A phenylalanine sits on a β-strand of small ribosomal subunit protein bS16 from Termititenax, just ahead of a helix rich in charged side chains. This surface is the target of an antibody Fv. Every structure and binding effect described here is computed rather than measured.

Target sequence: MRYFVEVKFVSVKIKLKRTGKKHQPYYRVIAIDSRKALSSGEYLDNLGFYNPAVKPAAFQVDVEKLQKWQKNGALPSERVAKLLKKAGI

Starting Fv: VH: QVQLVQSGGEVKKPGASVKVSCKASGYPAIISSASWVRQAPGQGLEWMGWILNDDGETKYAQKVQGRVSMTIDTHTSTANMELRSLRSDDTAVYYCAKELIIISSDGEPSMKRVWGQGTTVTVSS VL: DVVMTQSPLSLPVTLGQPASISCRSSQSLVDSNGNNQLSWFQQRPGQSPRRLIYKASYRVSGVPDRFSGSGSGTDFTLKISRVEAEDVGVYYCMQTLQKPRTFGGGTKVEIK

A model of the two together, with the target as the first chain:
């Protein structure tokens, strides 16, 4: 018998989704099913934000949400992974 | 950056309930999880519990299990903790906290625990 | 629940001298990724606690480099290489491996 916990979110990525205007970058940190078309705008969860347009840059990610998704198999994008590794995550 | 601002102190009688609120402020003011820690006078820190707003998942310390409820209102960016059937040994400063990965003033990402200022709850007969 | 034991309970130190605080857990704090899930907090008199160290040895940005954490498994140490007057307060370890989270009993650092 297979447990439901063996169903993993193997296609889920943790990414920066740009939501700012041209020349005013602002990003949401999201969990998204990578198999869905990016043009759909769908994502599964919002974990925080990154605003490089202010000084100092504003960046915030909820660790409990991040750990929930990572426990379920979500992998960070290269950009997110670099930020997390620098923070010791 | 983000700050957690808690409701004011309260004096309660044994058997009453108390609700402590914890509002996220700063840019942007978002609260998606919170933990609660208390400290009785002259004593150490005691973890009370935790909530993740996504599905309302909670975990409470055994000592308060059955008497505590934690919620998050995402519309008002407020975490709430209610402790019922108060006893004199519930007298403490109550803190809310959350774990964040942030960029500090030196531009480096870091894991930080943000604490509220504390709320004194006094239970006396 | 994971029991966290700190020693000493009280640590009088001379300004400019090193200080060392021990924390022992009732079970290993190593997670599935090999990380030691142990944090150190400082609480100055009359203030909210603040985190100094996470994952046993990672310093929170803005925390002075005189603070360092070490250890693995069940035995952990917080060191202050040269104690300053502003370091007076109570220091707590906390395991972050599992919920419920649990704190050590605290170590009061004071200037003698």
């Amino acid at each position: 018998m297979r447990y439901f916990v063996e169903v993993k979110f193997v296609s889920v990525k943790i990414k920066l989704k740009r939501t700012g205007k041209k020349h005013q970058p602002y990003y949401r940190v999201i969990a998204i099913d990578s198999r869905k078309a990016l043009s759909s705008g769908e994502y599964l969860d919002n974990l925080g934000f990154y605003n490089p347009a202010v000084k100092p840059a504003a960046f915030q990610v909820d660790v409990e949400k991040l750990q929930k998704w990572q426990k379920n198999g979500a992998l960070p994008s290269e950009r997110v992974a670099k930020l997390l590794k620098k923070a010791g995550i | 950056q983000v700050q957690l601002v808690q409701s004011g102190g309260e004096v309660k009688k044994p058997g009453a309930s108390v609700k402590v609120s914890c509002k996220a402020s700063g840019y942007p003011a978002i609260i998606s999880s919170a933990s609660w820690v208390r400290q009785a006078p002259g004593q150490g820190l005691e973890w009370m519990g935790w909530i993740l707003n996504d599905d309302g998942e909670t975990k409470y310390a055994q000592k308060v299990q059955g008497r505590v409820s934690m919620t998050i209102d995402t519309h008002t960016s407020t975490a709430n903790m209610e402790l019922r059937s108060l006893r004199s040994d519930d007298t403490a400063v109550y803190y809310c906290a959350k774990e964040l990965i942030i960029i500090s003033s030196d531009g480096e990402p870091s894991m930080k625990r943000v604490w509220g200022q504390g709320t004194t709850v006094t239970v006396s007969s | 629940d994971v029991v966290m034991t700190q020693s000493p309970l009280s640590l009088p130190v001379t300004l400019g001298q090193p200080a060392s605080i021990s924390c022992r857990s009732s079970q290993s704090l190593v997670d599935s990724n090999g990380n030691n899930q142990l944090s150190w907090f400082q609480q100055r008199p009359g203030q909210s606690p603040r985190r100094l160290i996470y994952k046993a040895s990672y310093r929170v940005s803005g925390v002075p480099d005189r603070f360092s954490g070490s250890g693995s498994g069940t035995d952990f140490t917080l060191k202050i290489s040269r104690v300053e007057a502003e370091d007076v307060g109570v220091y707590y370890c906390m395991q972050t491996l599992q919920k419920p989270r649990t704190f050590g009993g605290g170590t009061k650092v004071e200037i003698k």

Numbering runs sequentially along each chain, without an antibody numbering scheme. In the starting Fv, our first lead, heavy-chain E99, I101 and I103 of CDR-H3 pair backbone to backbone with target V63, V61 and F59.

## Design 1

Provided heavy-chain S33R/L100R and light-chain R101N are present, the predicted hold on the target loosens sharply. In the current lead, heavy-chain S33 hydrogen-bonds to target D62, heavy-chain L100 rests against target Q60, and light-chain R101 forms a salt bridge with target E64. All three are disturbed at once, and the variant cannot be placed reliably.

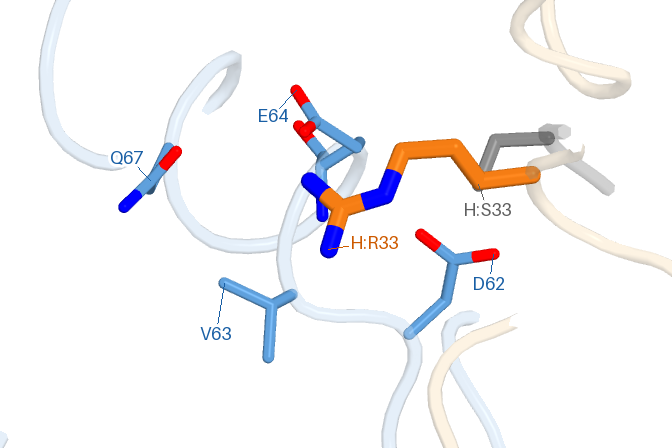
Heavy-chain S33R laid onto the earlier pose near target D62, E64 and Q67, with the old side chain gray, the new one orange and target residues blue. Each close-up shows one of several predicted models, with close polar atoms joined by dashes; the description keeps to bonds found in a majority of the models.

## Design 2

For heavy-chain Y27L/E99Y/E108Y, the computed verdict is destabilizing for binding. Heavy-chain Y108 gives up a salt bridge to target K86, a plausible cost. Heavy-chain L27 takes over from P28 against target F49, while heavy-chain Y99 merely repeats the glutamate's contacts with target V63.

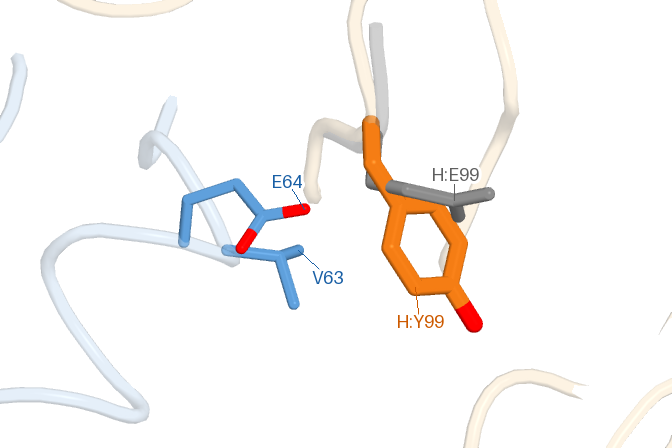
Heavy-chain E99Y beside target V63 and E64.

## Design 3

The thing to know about heavy-chain L100H/E108K is that it greatly weakens the predicted interaction. The leucine lies against target Q60, and the glutamate pairs with target K86, which a lysine might repel. No dependable model of the complex emerges to check this.

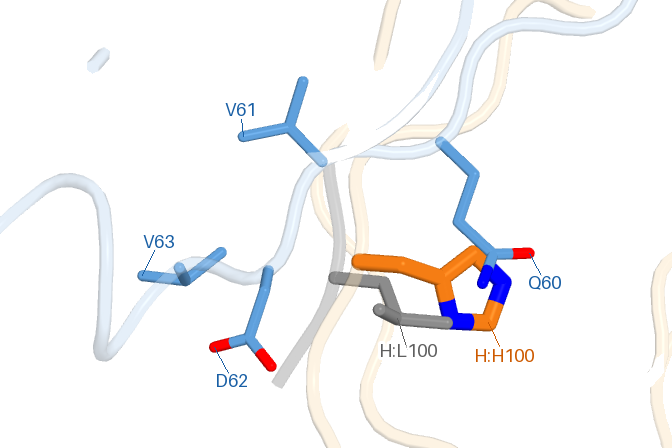
Heavy-chain L100H beside target Q60 through V63.

## Design 4

With heavy-chain S33Q/D54E/S110A present, the modelled hold loosens severely. The original residues respectively hydrogen-bond to target D62, pair with target K68 and graze target A87. The longer side chains at 33 and 54 may fit poorly, though the variant's placement is uncertain.

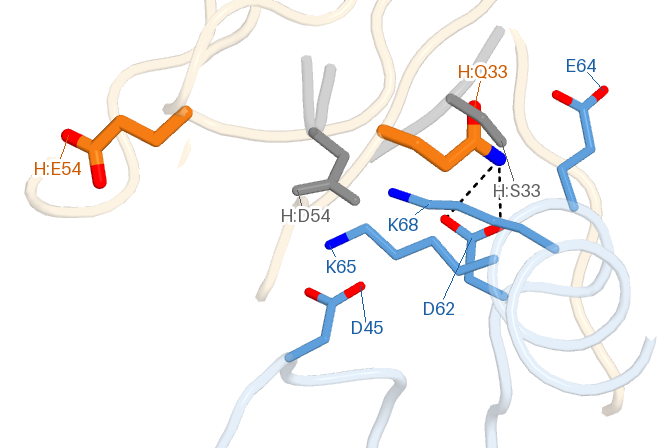
Heavy-chain S33Q/D54E near target D45, D62, K65 and K68.

## Design 5

The verdict on heavy-chain P28G/L52D is that it stabilizes predicted binding, and it becomes the current lead. Where leucine only leans on target K65 and K68, aspartate forms salt bridges with both, which may outweigh its closeness to target D45. Heavy-chain G28 trades proline's contact with target F49 for a backbone hydrogen bond to target Q60. Nearby, heavy-chain S32 switches its hydrogen bond from target D62 to K65. Either substitution could supply the gain.

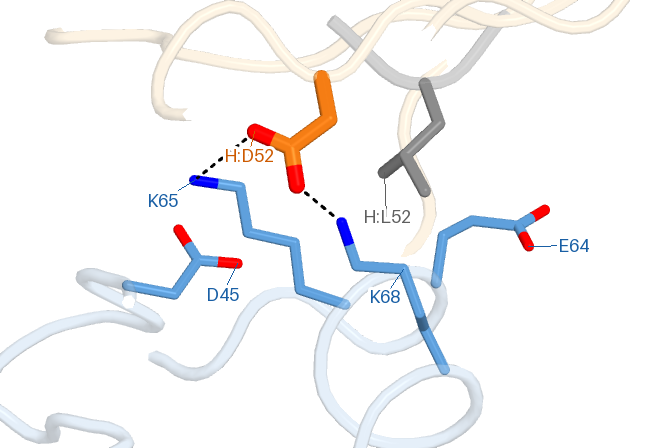
Heavy-chain L52D among target D45, K65 and K68.

## Design 6

Heavy-chain S32W/E99Y weakens the computed interaction. Tryptophan replaces a hydrogen bond to target K65 with broad packing that includes target N46, F49 and Q60, while tyrosine keeps the contacts with target V63. However, heavy-chain D54 and D55 lose their salt bridges to target K65 and K68, and the added packing apparently does not compensate.

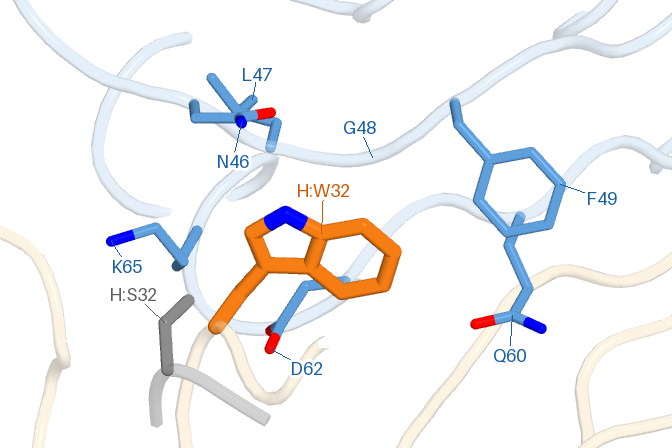
Heavy-chain S32W near target N46, F49, Q60, D62 and K65.

## Design 7

When heavy-chain D52N/P109I/M111E is present, the hold is expected to loosen. Asparagine offers hydrogen bonds to target D45 and K65 in place of the lysine salt bridges. The other positions keep their partners, but heavy-chain E111 sets a charge against nonpolar target V63 and I89. Both changes in charge are plausible costs.

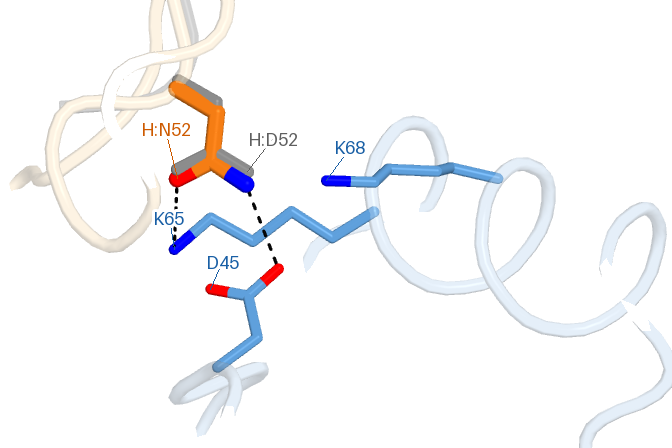
Heavy-chain D52N among target D45, K65 and K68.

## Design 8

Heavy-chain D52Y/I101L/S104G is computed to be strongly destabilizing for binding. Tyrosine touches target K65 and K68 but cannot form salt bridges. Leucine, branched differently from isoleucine, loses target V63, and heavy-chain position 104 only grazes target P56 either way. Light-chain hydrogen bonds to target Q67 and K71 also disappear.

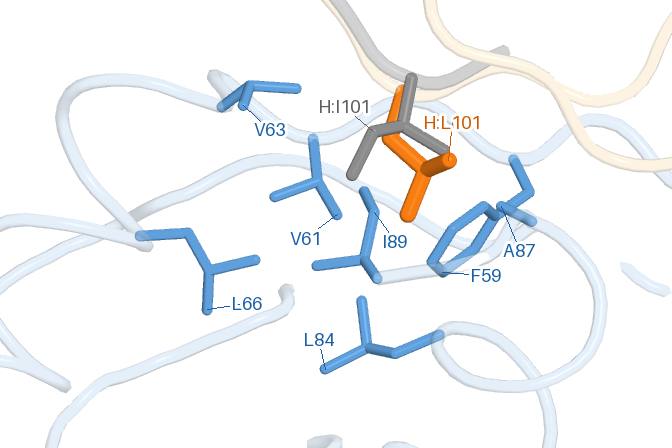
Heavy-chain I101L among target F59, V61, V63, A87 and I89.

## Design 9

The point about heavy-chain D52Y/I101L/K112E is that it weakens the predicted interaction. Tyrosine now hydrogen-bonds to target D45 and W69, which may explain a smaller setback than in design 8. Still, its salt bridges are missing, leucine no longer packs against target V61 or V63, and the same light-chain bonds are lost. Heavy-chain position 112 has no lasting contact in either form.

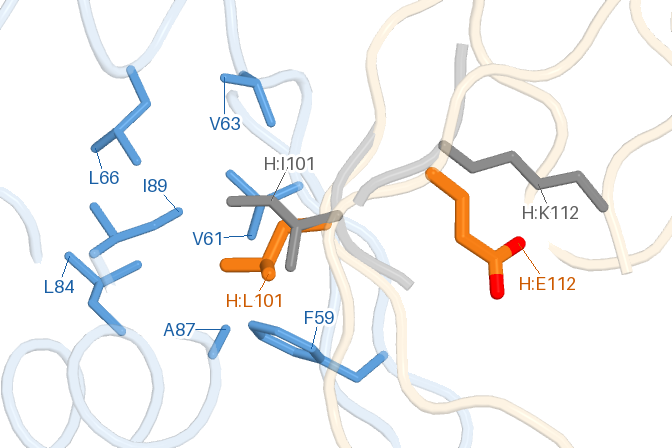
Heavy-chain I101L/K112E with target F59, V61, V63 and I89.

## Design 10

Provided heavy-chain S32A/L100R/I101Y is present, the modelled hold loosens drastically, with no trustworthy binding geometry. Alanine lacks the hydroxyl that bonds to target K65, and arginine replaces the leucine beside target Q60. Tyrosine may be too bulky for the space that heavy-chain I101 fills among target F59, V61, V63, A87 and I89.

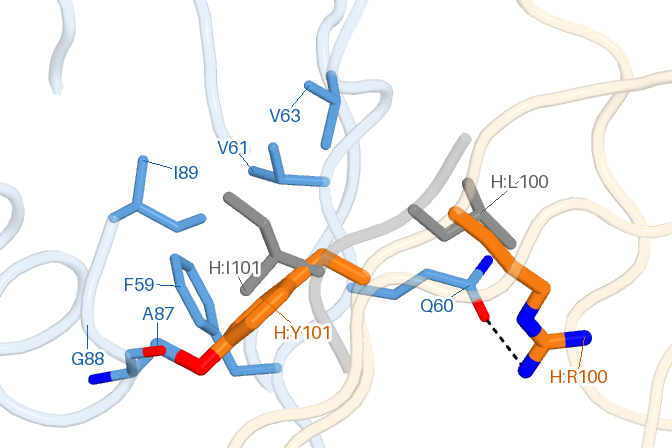
Heavy-chain L100R/I101Y near target F59, Q60, V61 and I89.

## Design 11

For heavy-chain S33D/E99Q, the predicted verdict is strongly destabilizing for binding. Glutamine preserves the contacts with target V63, so suspicion falls on the aspartate. It replaces a hydrogen-bond donor to target D62 with a negative charge beside target D62 and E64. Heavy-chain D52 also loses its bridge to target K65.

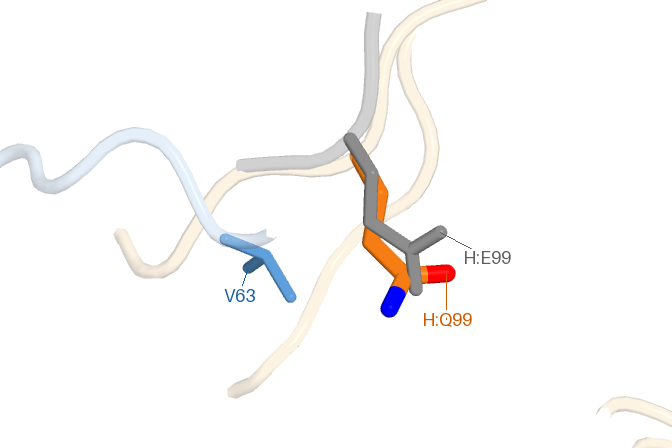
Heavy-chain E99Q beside target V63.

## Design 12

Heavy-chain S33T/P109I with light-chain Y58I strengthens the predicted interaction and becomes the current lead. Threonine keeps the hydrogen bond to target D62 and, with its extra methyl group, packs against target D62 and K65. Heavy-chain I109 reaches beyond target K86 and A87 to F59 and L83, and light-chain I58 meets target G88, where tyrosine had no stable contact in the previous lead.

The credit cannot be divided. P109I also appears in design 7 without this extra reach, so its contacts seem to depend on the accompanying substitutions.

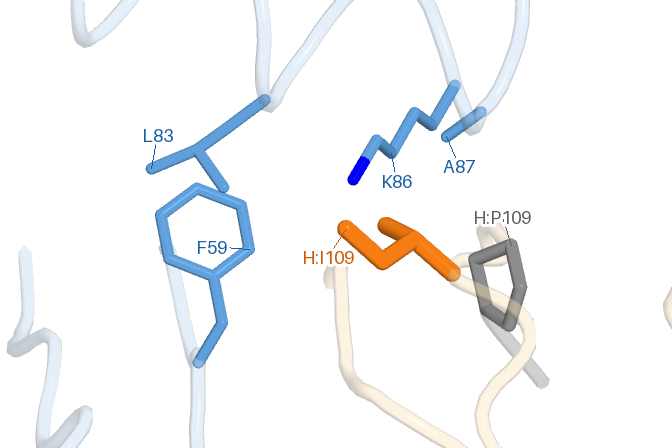
Heavy-chain P109I near target F59, L83, K86 and A87.

## Design 13

With heavy-chain I30T/E99G in place, the computed hold loosens. Glycine retains the backbone hydrogen bond to target V63 but loses the packing there, a possible cost. Heavy-chain position 30 has no persistent target contact before or after.

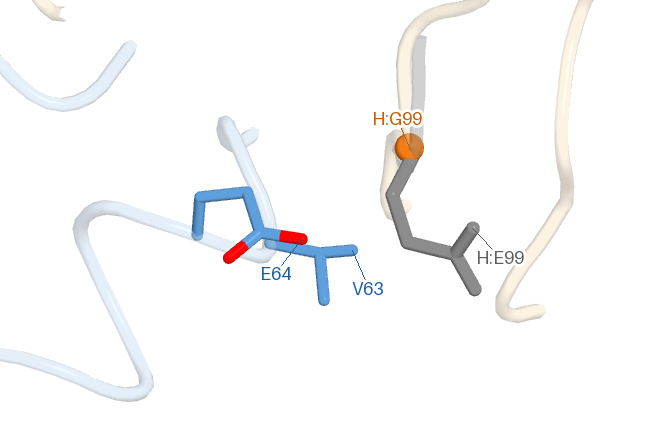
Heavy-chain E99G beside target V63 and E64.

## Design 14

The verdict on heavy-chain S35V with light-chain R101S is that it destabilizes modelled binding. Heavy-chain position 35 only brushes target E64 in either form. The likelier cause is losing the arginine, whose salt bridge to target E64 and hydrogen bond to target Q67 the short serine does not replace. Light-chain T96 also lets go of target Q67.

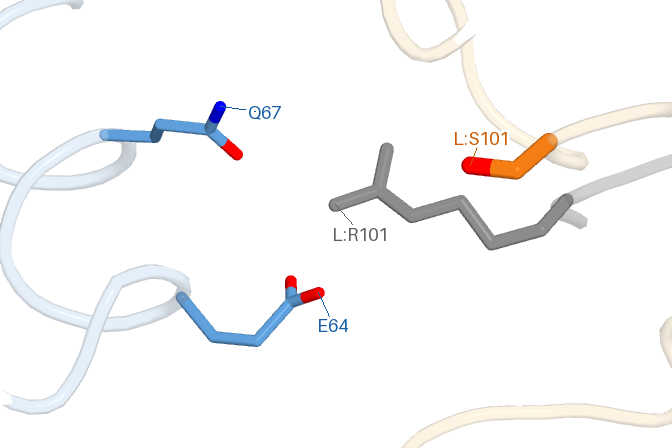
Light-chain R101S near target E64 and Q67.

## Design 15

The thing to know about heavy-chain G28P/I109P, which restores two starting prolines, is that it weakens the predicted interaction. Heavy-chain P28 regains target F49 but, lacking an amide hydrogen, may be unable to make glycine's bond to target Q60, which disappears. Heavy-chain P109 loses target F59 and L83. This supports the two earlier substitutions as a pair without separating them.

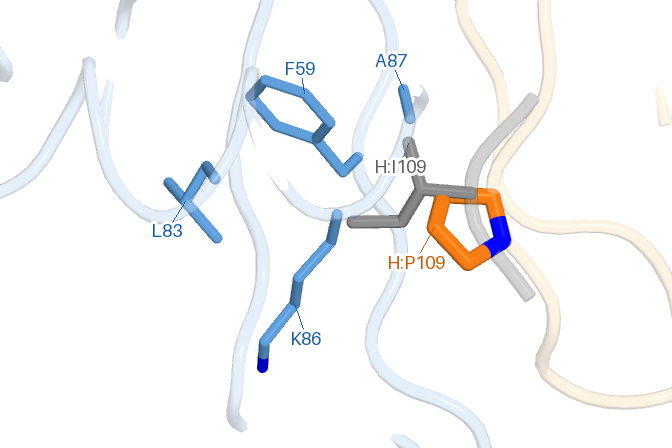
Heavy-chain I109P near target F59, L83, K86 and A87.

## Design 16

Provided heavy-chain D52E/I103Y is present, the hold is expected to loosen greatly. Glutamate keeps both lysine bridges, and tyrosine keeps the backbone bond to target F59 while losing target A58. Heavy-chain D54 shifts from target K65 to K68, and heavy-chain D55 loses its bridge. Crowding is possible, but these modest changes do not fully explain so large a drop.

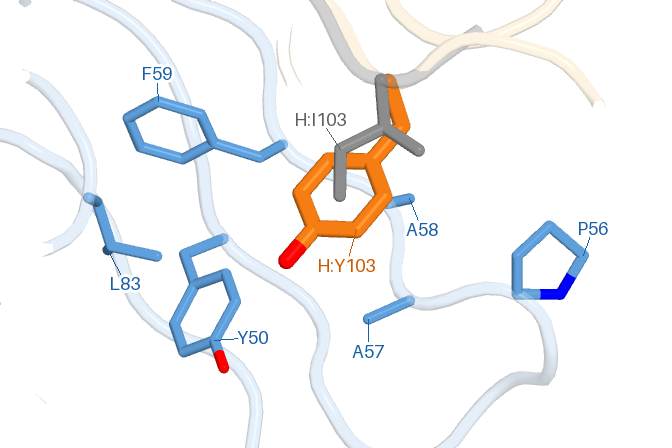
Heavy-chain I103Y near target P56, A57, A58 and F59.

## Design 17

Heavy-chain D52S/I101Q/G107R is computed to be severely destabilizing for binding, and no reliable complex results. Serine removes the charge facing target K65 and K68, while glutamine makes a polar partner for the nonpolar patch around target V61. Arginine adds bulk where glycine skims target P56. Any of these could contribute.

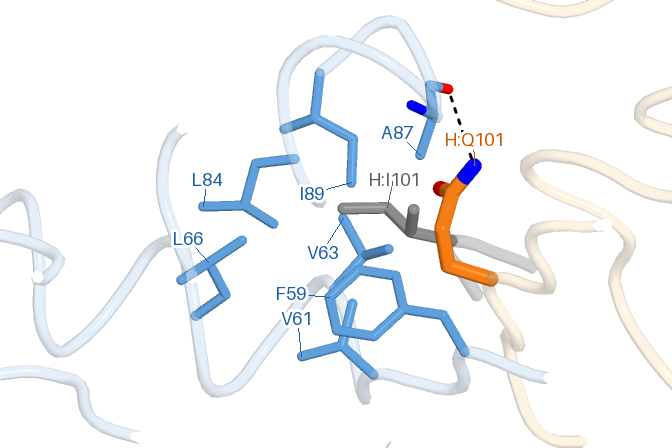
Heavy-chain I101Q among target F59, V61, V63 and I89.

## Design 18

Heavy-chain E99G/E108G with light-chain Q37L strengthens the predicted interaction and becomes the current lead. The contacts do not explain why. Heavy-chain G99 keeps only the backbone bond to target V63, heavy-chain position 108 has no steady partner before or after, and light-chain position 37 still just grazes target Q67. Heavy-chain I109 even loses target L83. Since E99G also appears in the weaker design 13, it cannot be called beneficial by itself.

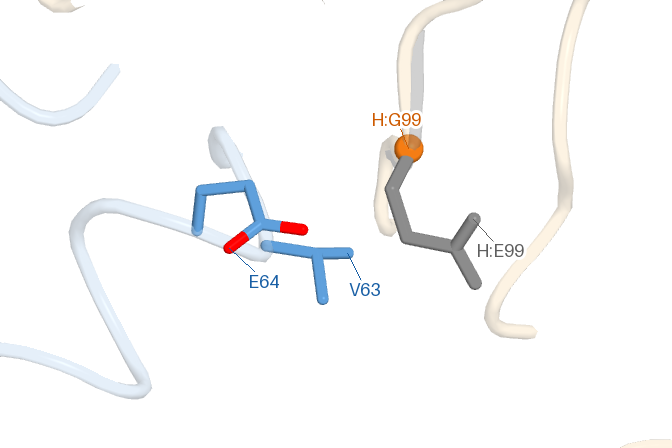
Heavy-chain E99G with target V63 and E64.

## What the target asks of a binder

Design 18 is the best overall, with far better predicted binding than the start and a confidently modelled interface. It carries heavy-chain P28G/S33T/L52D/E99G/E108G/P109I and light-chain Q37L/Y58I.

Final Fv: VH: QVQLVQSGGEVKKPGASVKVSCKASGYGAIISTASWVRQAPGQGLEWMGWIDNDDGETKYAQKVQGRVSMTIDTHTSTANMELRSLRSDDTAVYYCAKGLIIISSDGGISMKRVWGQGTTVTVSS VL: DVVMTQSPLSLPVTLGQPASISCRSSQSLVDSNGNNLLSWFQQRPGQSPRRLIYKASIRVSGVPDRFSGSGSGTDFTLKISRVEAEDVGVYYCMQTLQKPRTFGGGTKVEIK

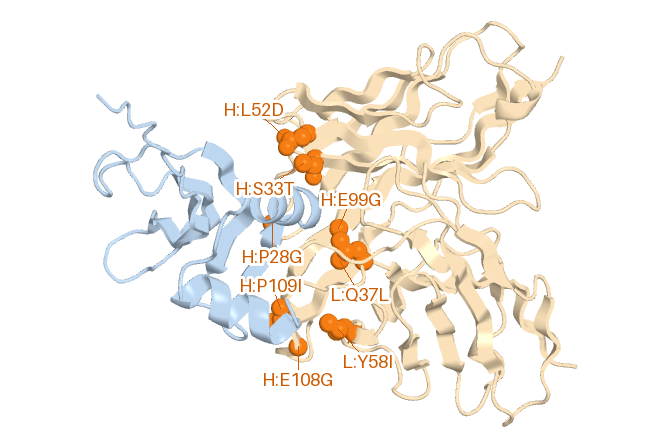
The final complex, with the target pale blue, the binder pale orange and side chains that differ from the start as orange spheres.

The predictions favor a CDR-H3 that pairs its backbone with target F59, V61 and V63 and covers the adjoining surface with nonpolar side chains. On the heavy chain, this means leucine at 100, isoleucine at 101, 103 and 109, and methionine at 111. Around that core, they favor heavy-chain glycine at 28 for target Q60, a small hydroxyl side chain at 33 for target D62, and aspartates at 52, 54 and 55 for target K65 and K68. Light-chain R101 supplies a long, positive side chain for target E64 and Q67.

The predictions disfavor designs with a long or charged residue at heavy-chain 33, a replacement for heavy-chain D52, L100 or I101, or a short residue at light-chain 101, as well as those with aromatic bulk at heavy-chain 32 or 103. Because every design combines substitutions, each of these single-position preferences remains an inference.